# Design review of a minibinder for a Rho-GAP domain-containing protein

The starting design is a helical minibinder of 74 residues that rests its second and third helices against the target, a Rho-GAP domain-containing protein. All structures and binding effects here are inferred by computation, not observed.

Target sequence: MNGIVKVFMPRAAYEDSLMHITFTDDAPVFDGSSLTVRFNACVDGEPVACEISAEALEDHFGADSPLEDVLISAFERGRARIRSVCAEALDQNGGESVILHSGLFRVEGMESDRRLKT

Starting design: EPLTKEEKELEKEVLKELKKILKELKKYGLENKKPYKRAKAYKDHYGPPAYNPIFARIESLKEKAKKEIEKKKQ

This is the structural model for those sequences.
């Protein structure tokens, strides 16, 4: 009796689907060696480092060049959308750190949706 | 810290490709376009630590440069 009942219980996948994702208001940090802007998420109370590529900021967030001040300004203007896409990527990556590449932002129709968790 | 043989070859290839992109765009007077500004910033403001991510972006940058040149010819 006991062993058969356990087969019907989706244990680990069910529990992992309930991540609580928020974002800190810390200033983003440019990384010139990887050409990314680093920022932090908080996943189930633990800090998780996240990054967005300079190319994504140039292609989708109005950065006219890959220079630090331009990229940081574009990041700040785009925080809401970046956080929304980042939360999705974190969920798909099991809460592990992510790098948001330009291809993740080519999906139209998400810019007005504010489902970012606090 | 001294560059490895592989890092020196990557540097040579990255700079060669960036200079080629810049030269081609300048030939058509496209210095004010994003592909030129991006290539120039990569060449002038970044060094060996950034050459891997720059190299990964070279083909996309060439495509964007080609599109600007085709617009100019029309």
């Amino acid at each position: 009796m006991n062993g058969i009942v356990k087969v019907f219980m989706p244990r680990a996948a069910y529990e992992d689907s309930l991540m609580h994702i928020t974002f800190t208001d810390d200033a983003p940090v440019f990384d010139g060696s990887s050409l990314t802007v680093r920022f932090n998420a908080c996943v189930d109370g633990e800090p998780v480092a996240c990054e967005i590529s300079a190319e994504a900021l140039e292609d989708h967030f109005g950065a006219d060049s890959p220079l630090e001040d331009v990229l940081i300004s574009a990041f700040e203007r785009g925080r809401a959308r970046i956080r929304s896409v980042c939360a999705e990527a974190l969920d798909q990556n099991g809460g592990e750190s992510v790098i948001l590449h330009s291809g993740l932002f080519r999906v139209e129709g998400m810019e007005s949706d504010r489902r970012l968790k606090t | 810290e001294p560059l490895t043989k592989e890092e020196k070859e990557l540097e040579k290839e990255v700079l060669k490709e960036l200079k080629k992109i810049l030269k081609e765009l300048k030939k058509y007077g496209l210095e004010n376009k994003k592909p030129y500004k991006r290539a120039k910033a990569y060449k002038d403001h970044y060094g060996p630590p950034a050459y891997n991510p720059i190299f990964a972006r070279i083909e996309s940058l060439k495509e964007k440069a080609k599109k600007e040149i085709e617009k100019k010819k029309q």

Binder A41, Y42, H45 and Y46 cover a hydrophobic patch formed by target F30, L35, P66 and L67, while A50, P53 and I54 of helix 3 also gather around L35. Nearby, binder R38, R57 and K64 form salt bridges to an acidic target helix carrying E55, E58 and D59, and binder S60 hydrogen-bonds to E55. This is the first working design.

1. With Y46G and I54V installed, the variant is predicted to be an inferior binder. Binder Y46 lies against target F30 and L35 and hydrogen-bonds to the P66 backbone, while I54 also meets L35. Glycine removes the whole side chain and valine trims a carbon, and the variant cannot be placed reliably. Either loss may contribute, and neither edit is kept.

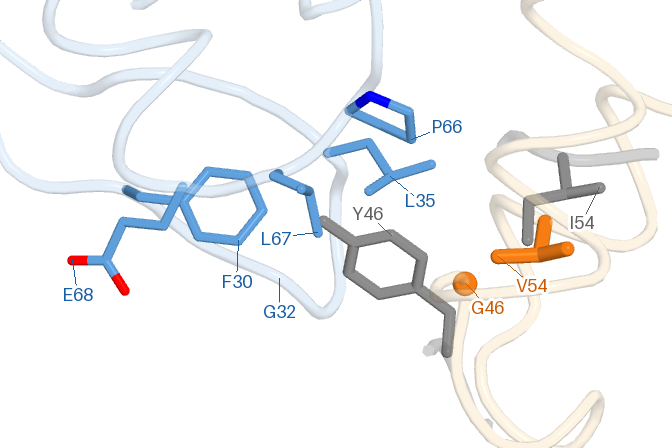
Y46G and I54V near target F30, L35 and P66, with old side chains gray, new ones orange and target residues blue. Throughout, dashed lines are the polar contacts of just the one model drawn; the description keeps to bonds found in a majority of the models.

2. For binding to the target, P53V is predicted to be beneficial. Valine meets target S34 and L35 just as proline does, although binder R57 loses its hydrogen bond to the L35 backbone. Valine may fit this surface better, or steady helix 3 by supplying the backbone NH that proline lacks. P53V enters the working design.

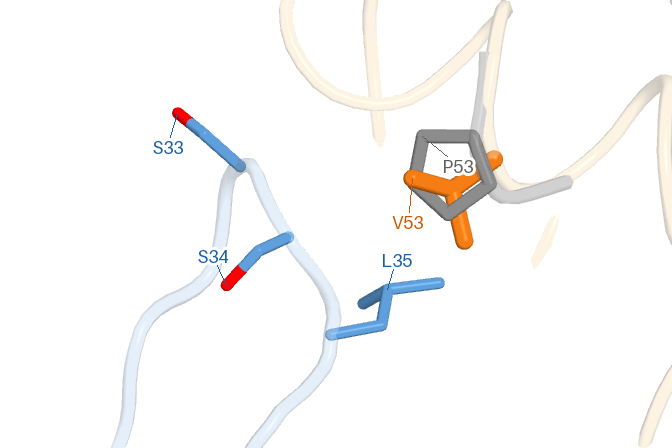
P53V beside target S33, S34 and L35.

3. The edit under evaluation is A65V, and the variant is expected to bind more tightly than the working design. Neither side chain at this helix 3 position keeps contact with the target, so the contacts do not explain the gain. A65V is carried forward alongside P53V.

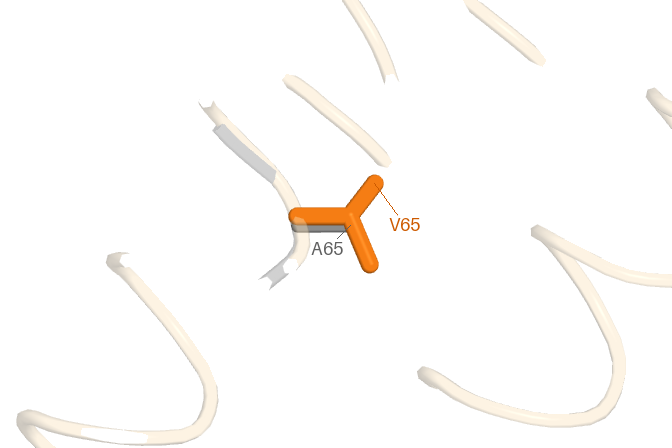
A65V, with no target residue close enough to draw.

4. Consider K33E. Relative to the working design, predicted affinity is essentially unchanged. This binder loop residue stays off the target with either charge. Its neighbor K34 gains a hydrogen bond to the backbone of target A63, without evident benefit, and the edit is not adopted.

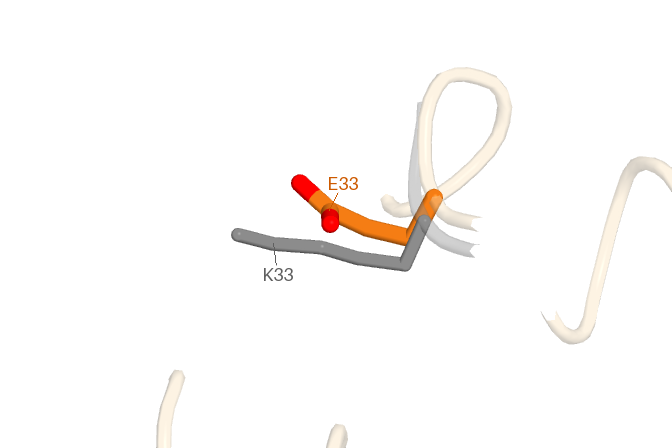
K33E, with no target residue within drawing range.

5. For P49N, the prediction is worse binding. Early in helix 3, both proline and asparagine only graze target S33. The contacts offer no explanation, though proline's rigidity may help shape the chain just after the binder's Y46 loop. P49 stays.

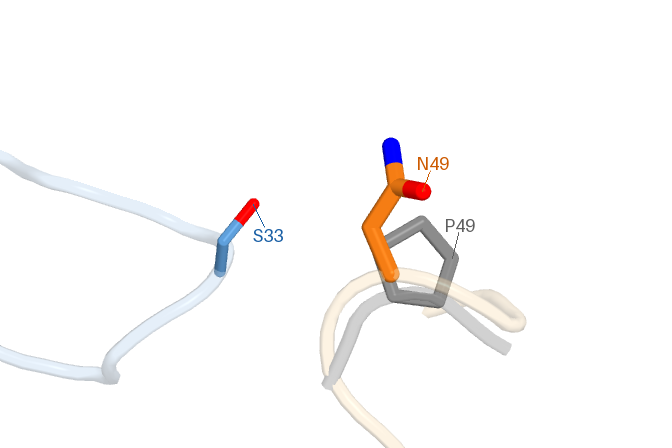
P49N next to target S33.

6. With H45R installed, the variant is modelled as a poorer binder. Both side chains reach from helix 2 to target L67. A long, charged arginine may suit that hydrophobic neighbor less well than a compact histidine, but the contact itself survives. The edit is dropped.

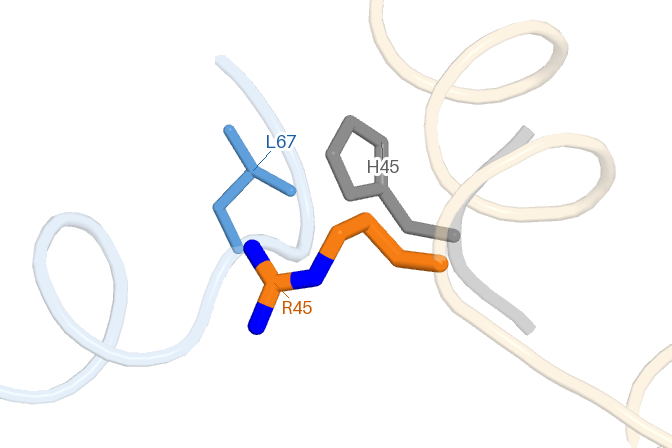
H45R beside target L67.

7. For predicted binding, H45N and R57K together make little difference. Binder N45 still meets target L67, and K57 keeps the salt bridge to target E55 while giving up arginine's packing there. Binder K34 gains a hydrogen bond to the target A63 backbone. The edits may each be tolerated or may offset one another, and the working design stands.

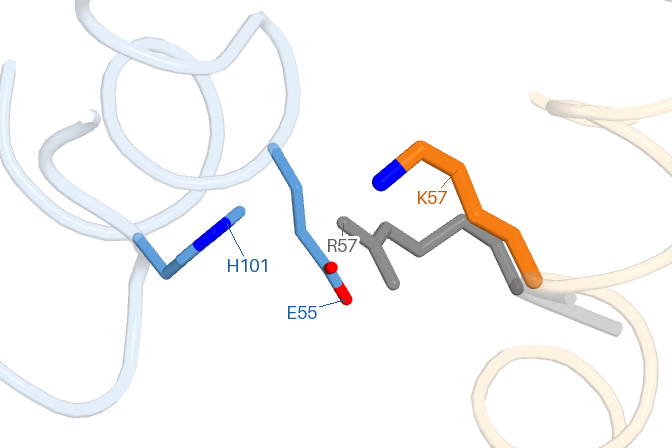
R57K near target E55 and H101.

8. The next variant carries K34W and P49S, and is predicted to bind far more loosely than the working design. In that design, binder K34 of helix 2 hydrogen-bonds to the target E58 backbone and rests against D64, while P49 brushes target S33. The variant finds no dependable binding position. A bulky, uncharged indole plausibly suits the acidic site poorly, but position 49 is already sensitive on its own. Both edits are discarded.

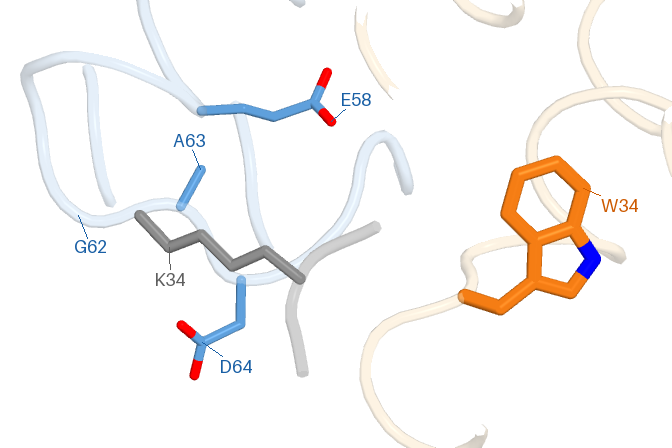
K34W near target E58, A63 and D64, with the variant overlaid on the earlier design's pose.

9. Consider Y42A. Computed affinity falls far below that of the working design. Binder Y42 extends from helix 2 onto target P66, and with alanine the model no longer settles on a bound arrangement. Aromatic rings pair well with proline, and this lone edit suggests that the tyrosine is an anchor. Y42 is retained.

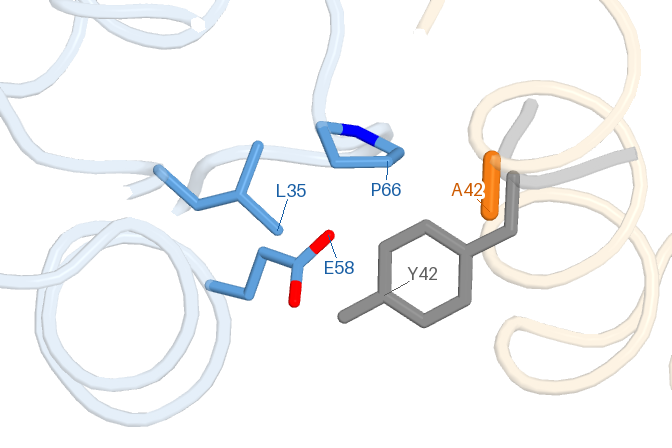
Y42A among target L35, E58 and P66.

10. For H45Y with Y46I, the prediction is far worse binding. Binder Y45 still touches target L67, but I46 holds only L35, losing F30 and the hydrogen bond to the P66 backbone. Binder R38 and A41 also slip off target P66 and L67 respectively, although binder A50 gains contact with L35. Isoleucine's shorter reach and missing hydroxyl are plausible causes, though H45Y may contribute. Neither edit is kept.

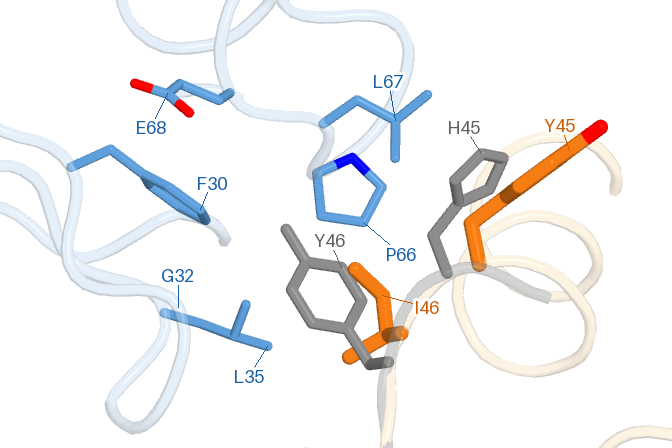
Y46I and H45Y near target F30, L35, P66 and L67.

11. With Y46D and P49L installed, the variant is expected to be a much inferior binder. Aspartate puts a charge where tyrosine meets hydrophobic target F30 and L35, and leucine replaces the proline that skims S33. No trustworthy complex emerges to show which matters more, and both are set aside.

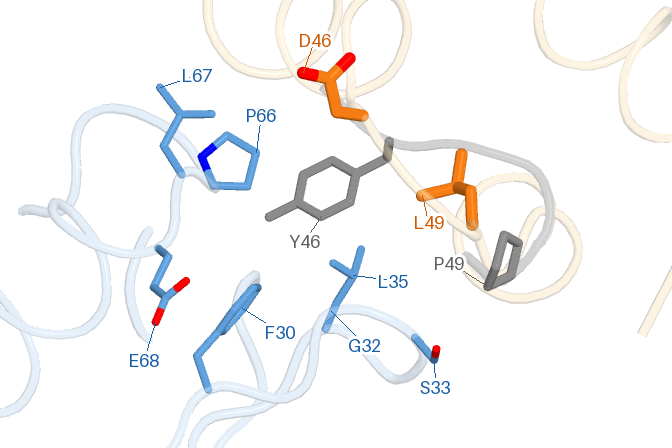
Y46D and P49L near target F30, S33, L35 and P66, with the variant laid onto the earlier design's pose.

12. For binding to the target, V53F with R57K is predicted to be harmful. Binder F53 still meets target S34 and L35, and K57 still pairs with E55. Elsewhere, binder R38 loses its packing against target E58, and binder K64 its salt bridge to target D59. The larger ring may shift the binder, though it is not tested alone. The working design is unchanged.

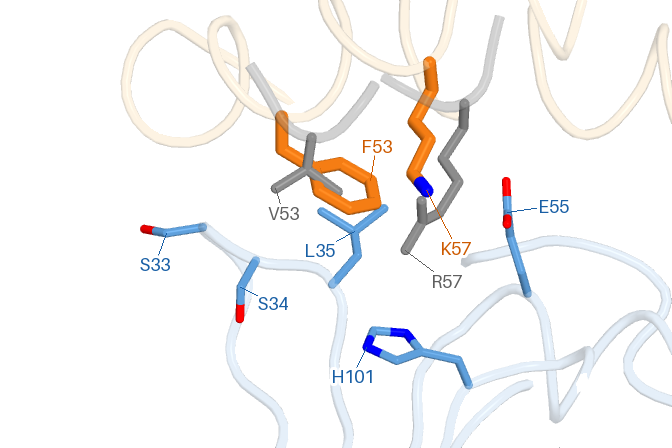
V53F and R57K near target S34, L35 and E55.

13. Under evaluation are N52K and R57A, which give a looser predicted binder than the working design. Position 52 of helix 3 has no lasting target contact either way, while A57 gives up the packing and salt bridge with target E55. Binder K64 picks up a bridge to E55, and K34 a hydrogen bond to the target A63 backbone. The decline cannot be assigned to one edit, and neither is adopted.

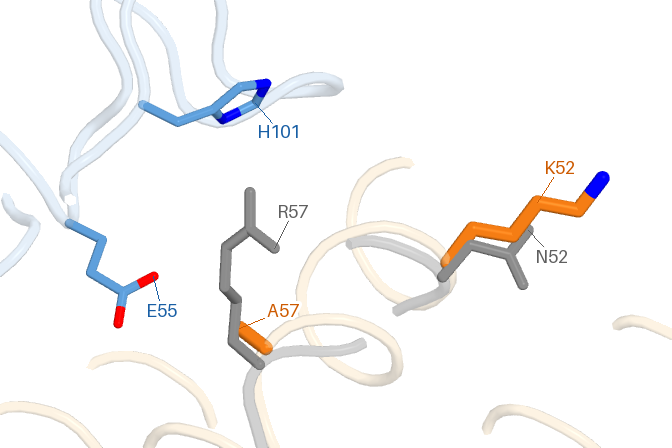
R57A and N52K, with target E55 and H101.

14. Consider K34M with Y46W. Predicted affinity is sharply lowered, and the variant's placement is uncertain. Methionine lacks the amino group that lysine offers the target E58 backbone. Tryptophan is aromatic, but is bulkier than tyrosine and has no hydroxyl for the target P66 backbone. Either change could be responsible, and both are dropped.

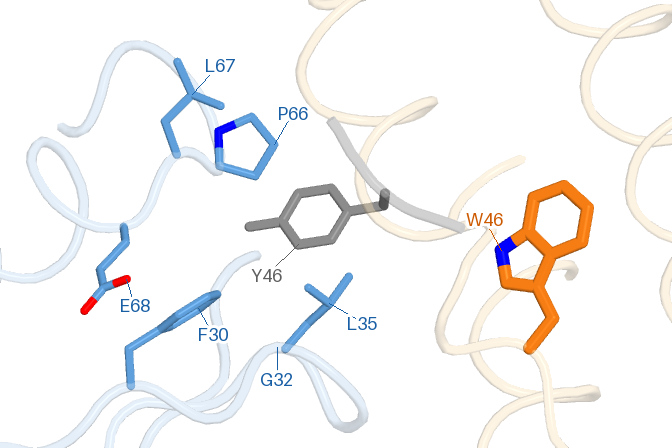
Y46W near target F30, L35 and P66, with the variant superimposed on the earlier design's pose.

15. For Y46M with S60R, the computed outcome is far worse binding. Methionine is hydrophobic but cannot reproduce tyrosine's ring or its hydrogen bond to target P66. Arginine complements target E55 in charge, yet may be too long where serine hydrogen-bonds to it. With no reliable bound structure, these explanations remain tentative. The working design stands.

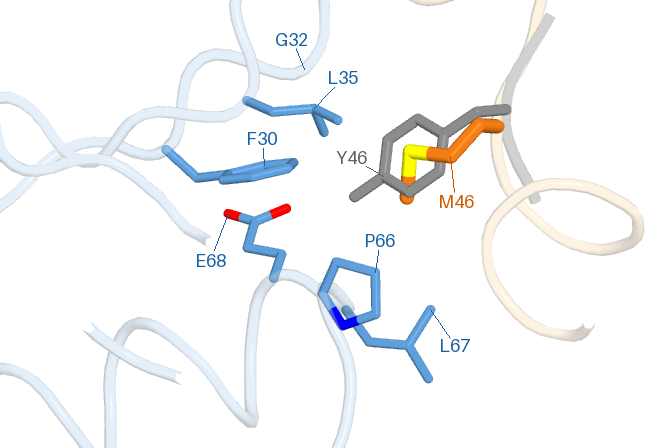
Y46M beside target F30, L35 and P66.

16. With R57N and E59P installed, the variant is predicted to be a superior binder. Binder N57 trades the salt bridge to target E55 for glancing contact with L35 and E55, so that bridge appears dispensable here. Binder position 59 stays clear of the target, and proline within a helix is usually disruptive. The contacts do not explain the gain, and neither edit can be credited alone. Both join the working design.

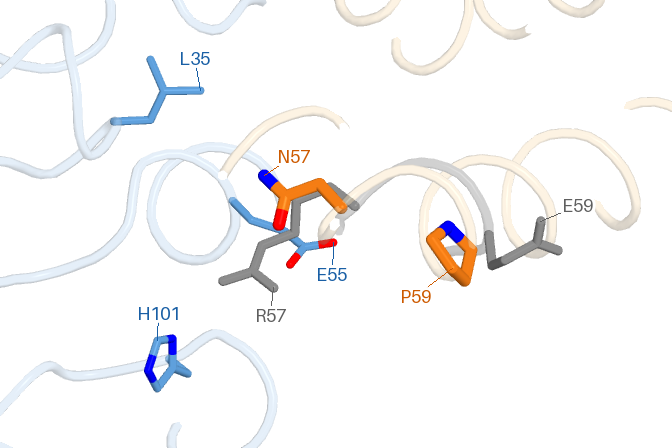
R57N and E59P, with target L35, E55 and H101.

17. For binding to the target, A50Y is predicted to be very harmful. Binder A50 of helix 3 lightly touches target G32 and S33, and the tyrosine variant has no convincing placement. There is probably too little room for a ring against this target loop. A50 stays.

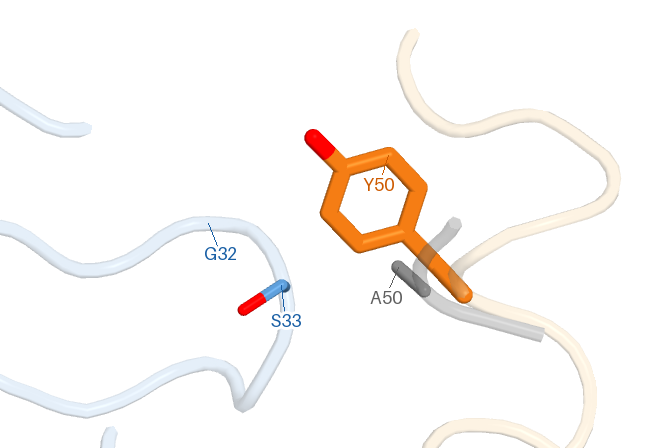
A50Y beside target G32 and S33.

18. This variant combines K34W and H45M, and is expected to bind far more loosely than the working design. Binder K34 hydrogen-bonds to the backbone of target E58 and A63 and lies against D64, while H45 meets L67. The variant cannot be positioned with confidence. Both K34W variants fare badly, which suggests a need for lysine, but each carries another edit at a sensitive position. Neither edit is kept.

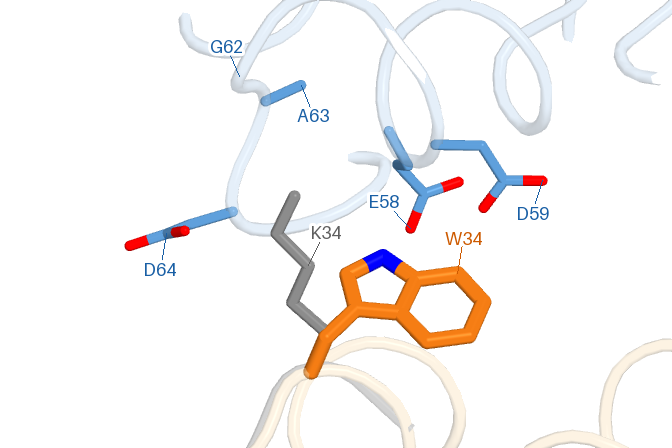
K34W near target E58, A63 and D64, with the variant placed on the earlier design's pose.

The best design overall is variant 16, carrying P53V, R57N, E59P and A65V. It is predicted to bind far better than the start, and its interface is modelled with confidence.

Final design: EPLTKEEKELEKEVLKELKKILKELKKYGLENKKPYKRAKAYKDHYGPPAYNVIFANIPSLKEKVKKEIEKKKQ

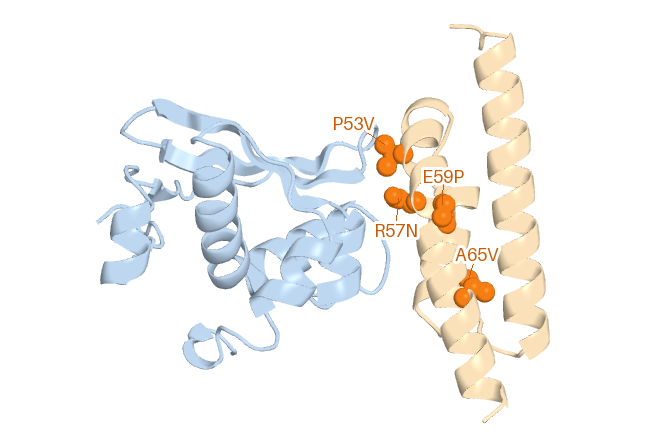
The whole final complex, with the target pale blue, the binder pale orange and side chains that differ from the start as orange spheres.

The predictions favor a binder that covers the target's F30, L35 and P66 with tyrosines at binder positions 42 and 46. Y42 has the direct support of a single edit. Y46 combines ring packing with a hydrogen bond to the target backbone, and every variant replacing it fares worse, though always with a second edit. Around these, the favored binder residues are a small A41 against target P66, histidine rather than arginine at 45 against L67, and valine at 53 against S34 and L35.

On the target's acidic side, the preferred model uses basic and polar side chains. Binder R38 pairs with target E55, E58 and D59, binder K37 with target D64, and binder K64 with target D59. Binder K34 and S60 add hydrogen bonds, while position 57 need not be charged when N57 comes with P59. That pair and V65 are favored for reasons the contacts leave open. The predictions argue against stripping either tyrosine, replacing P49, or putting a bulky ring at binder position 50 and, less certainly, at 34 or 53.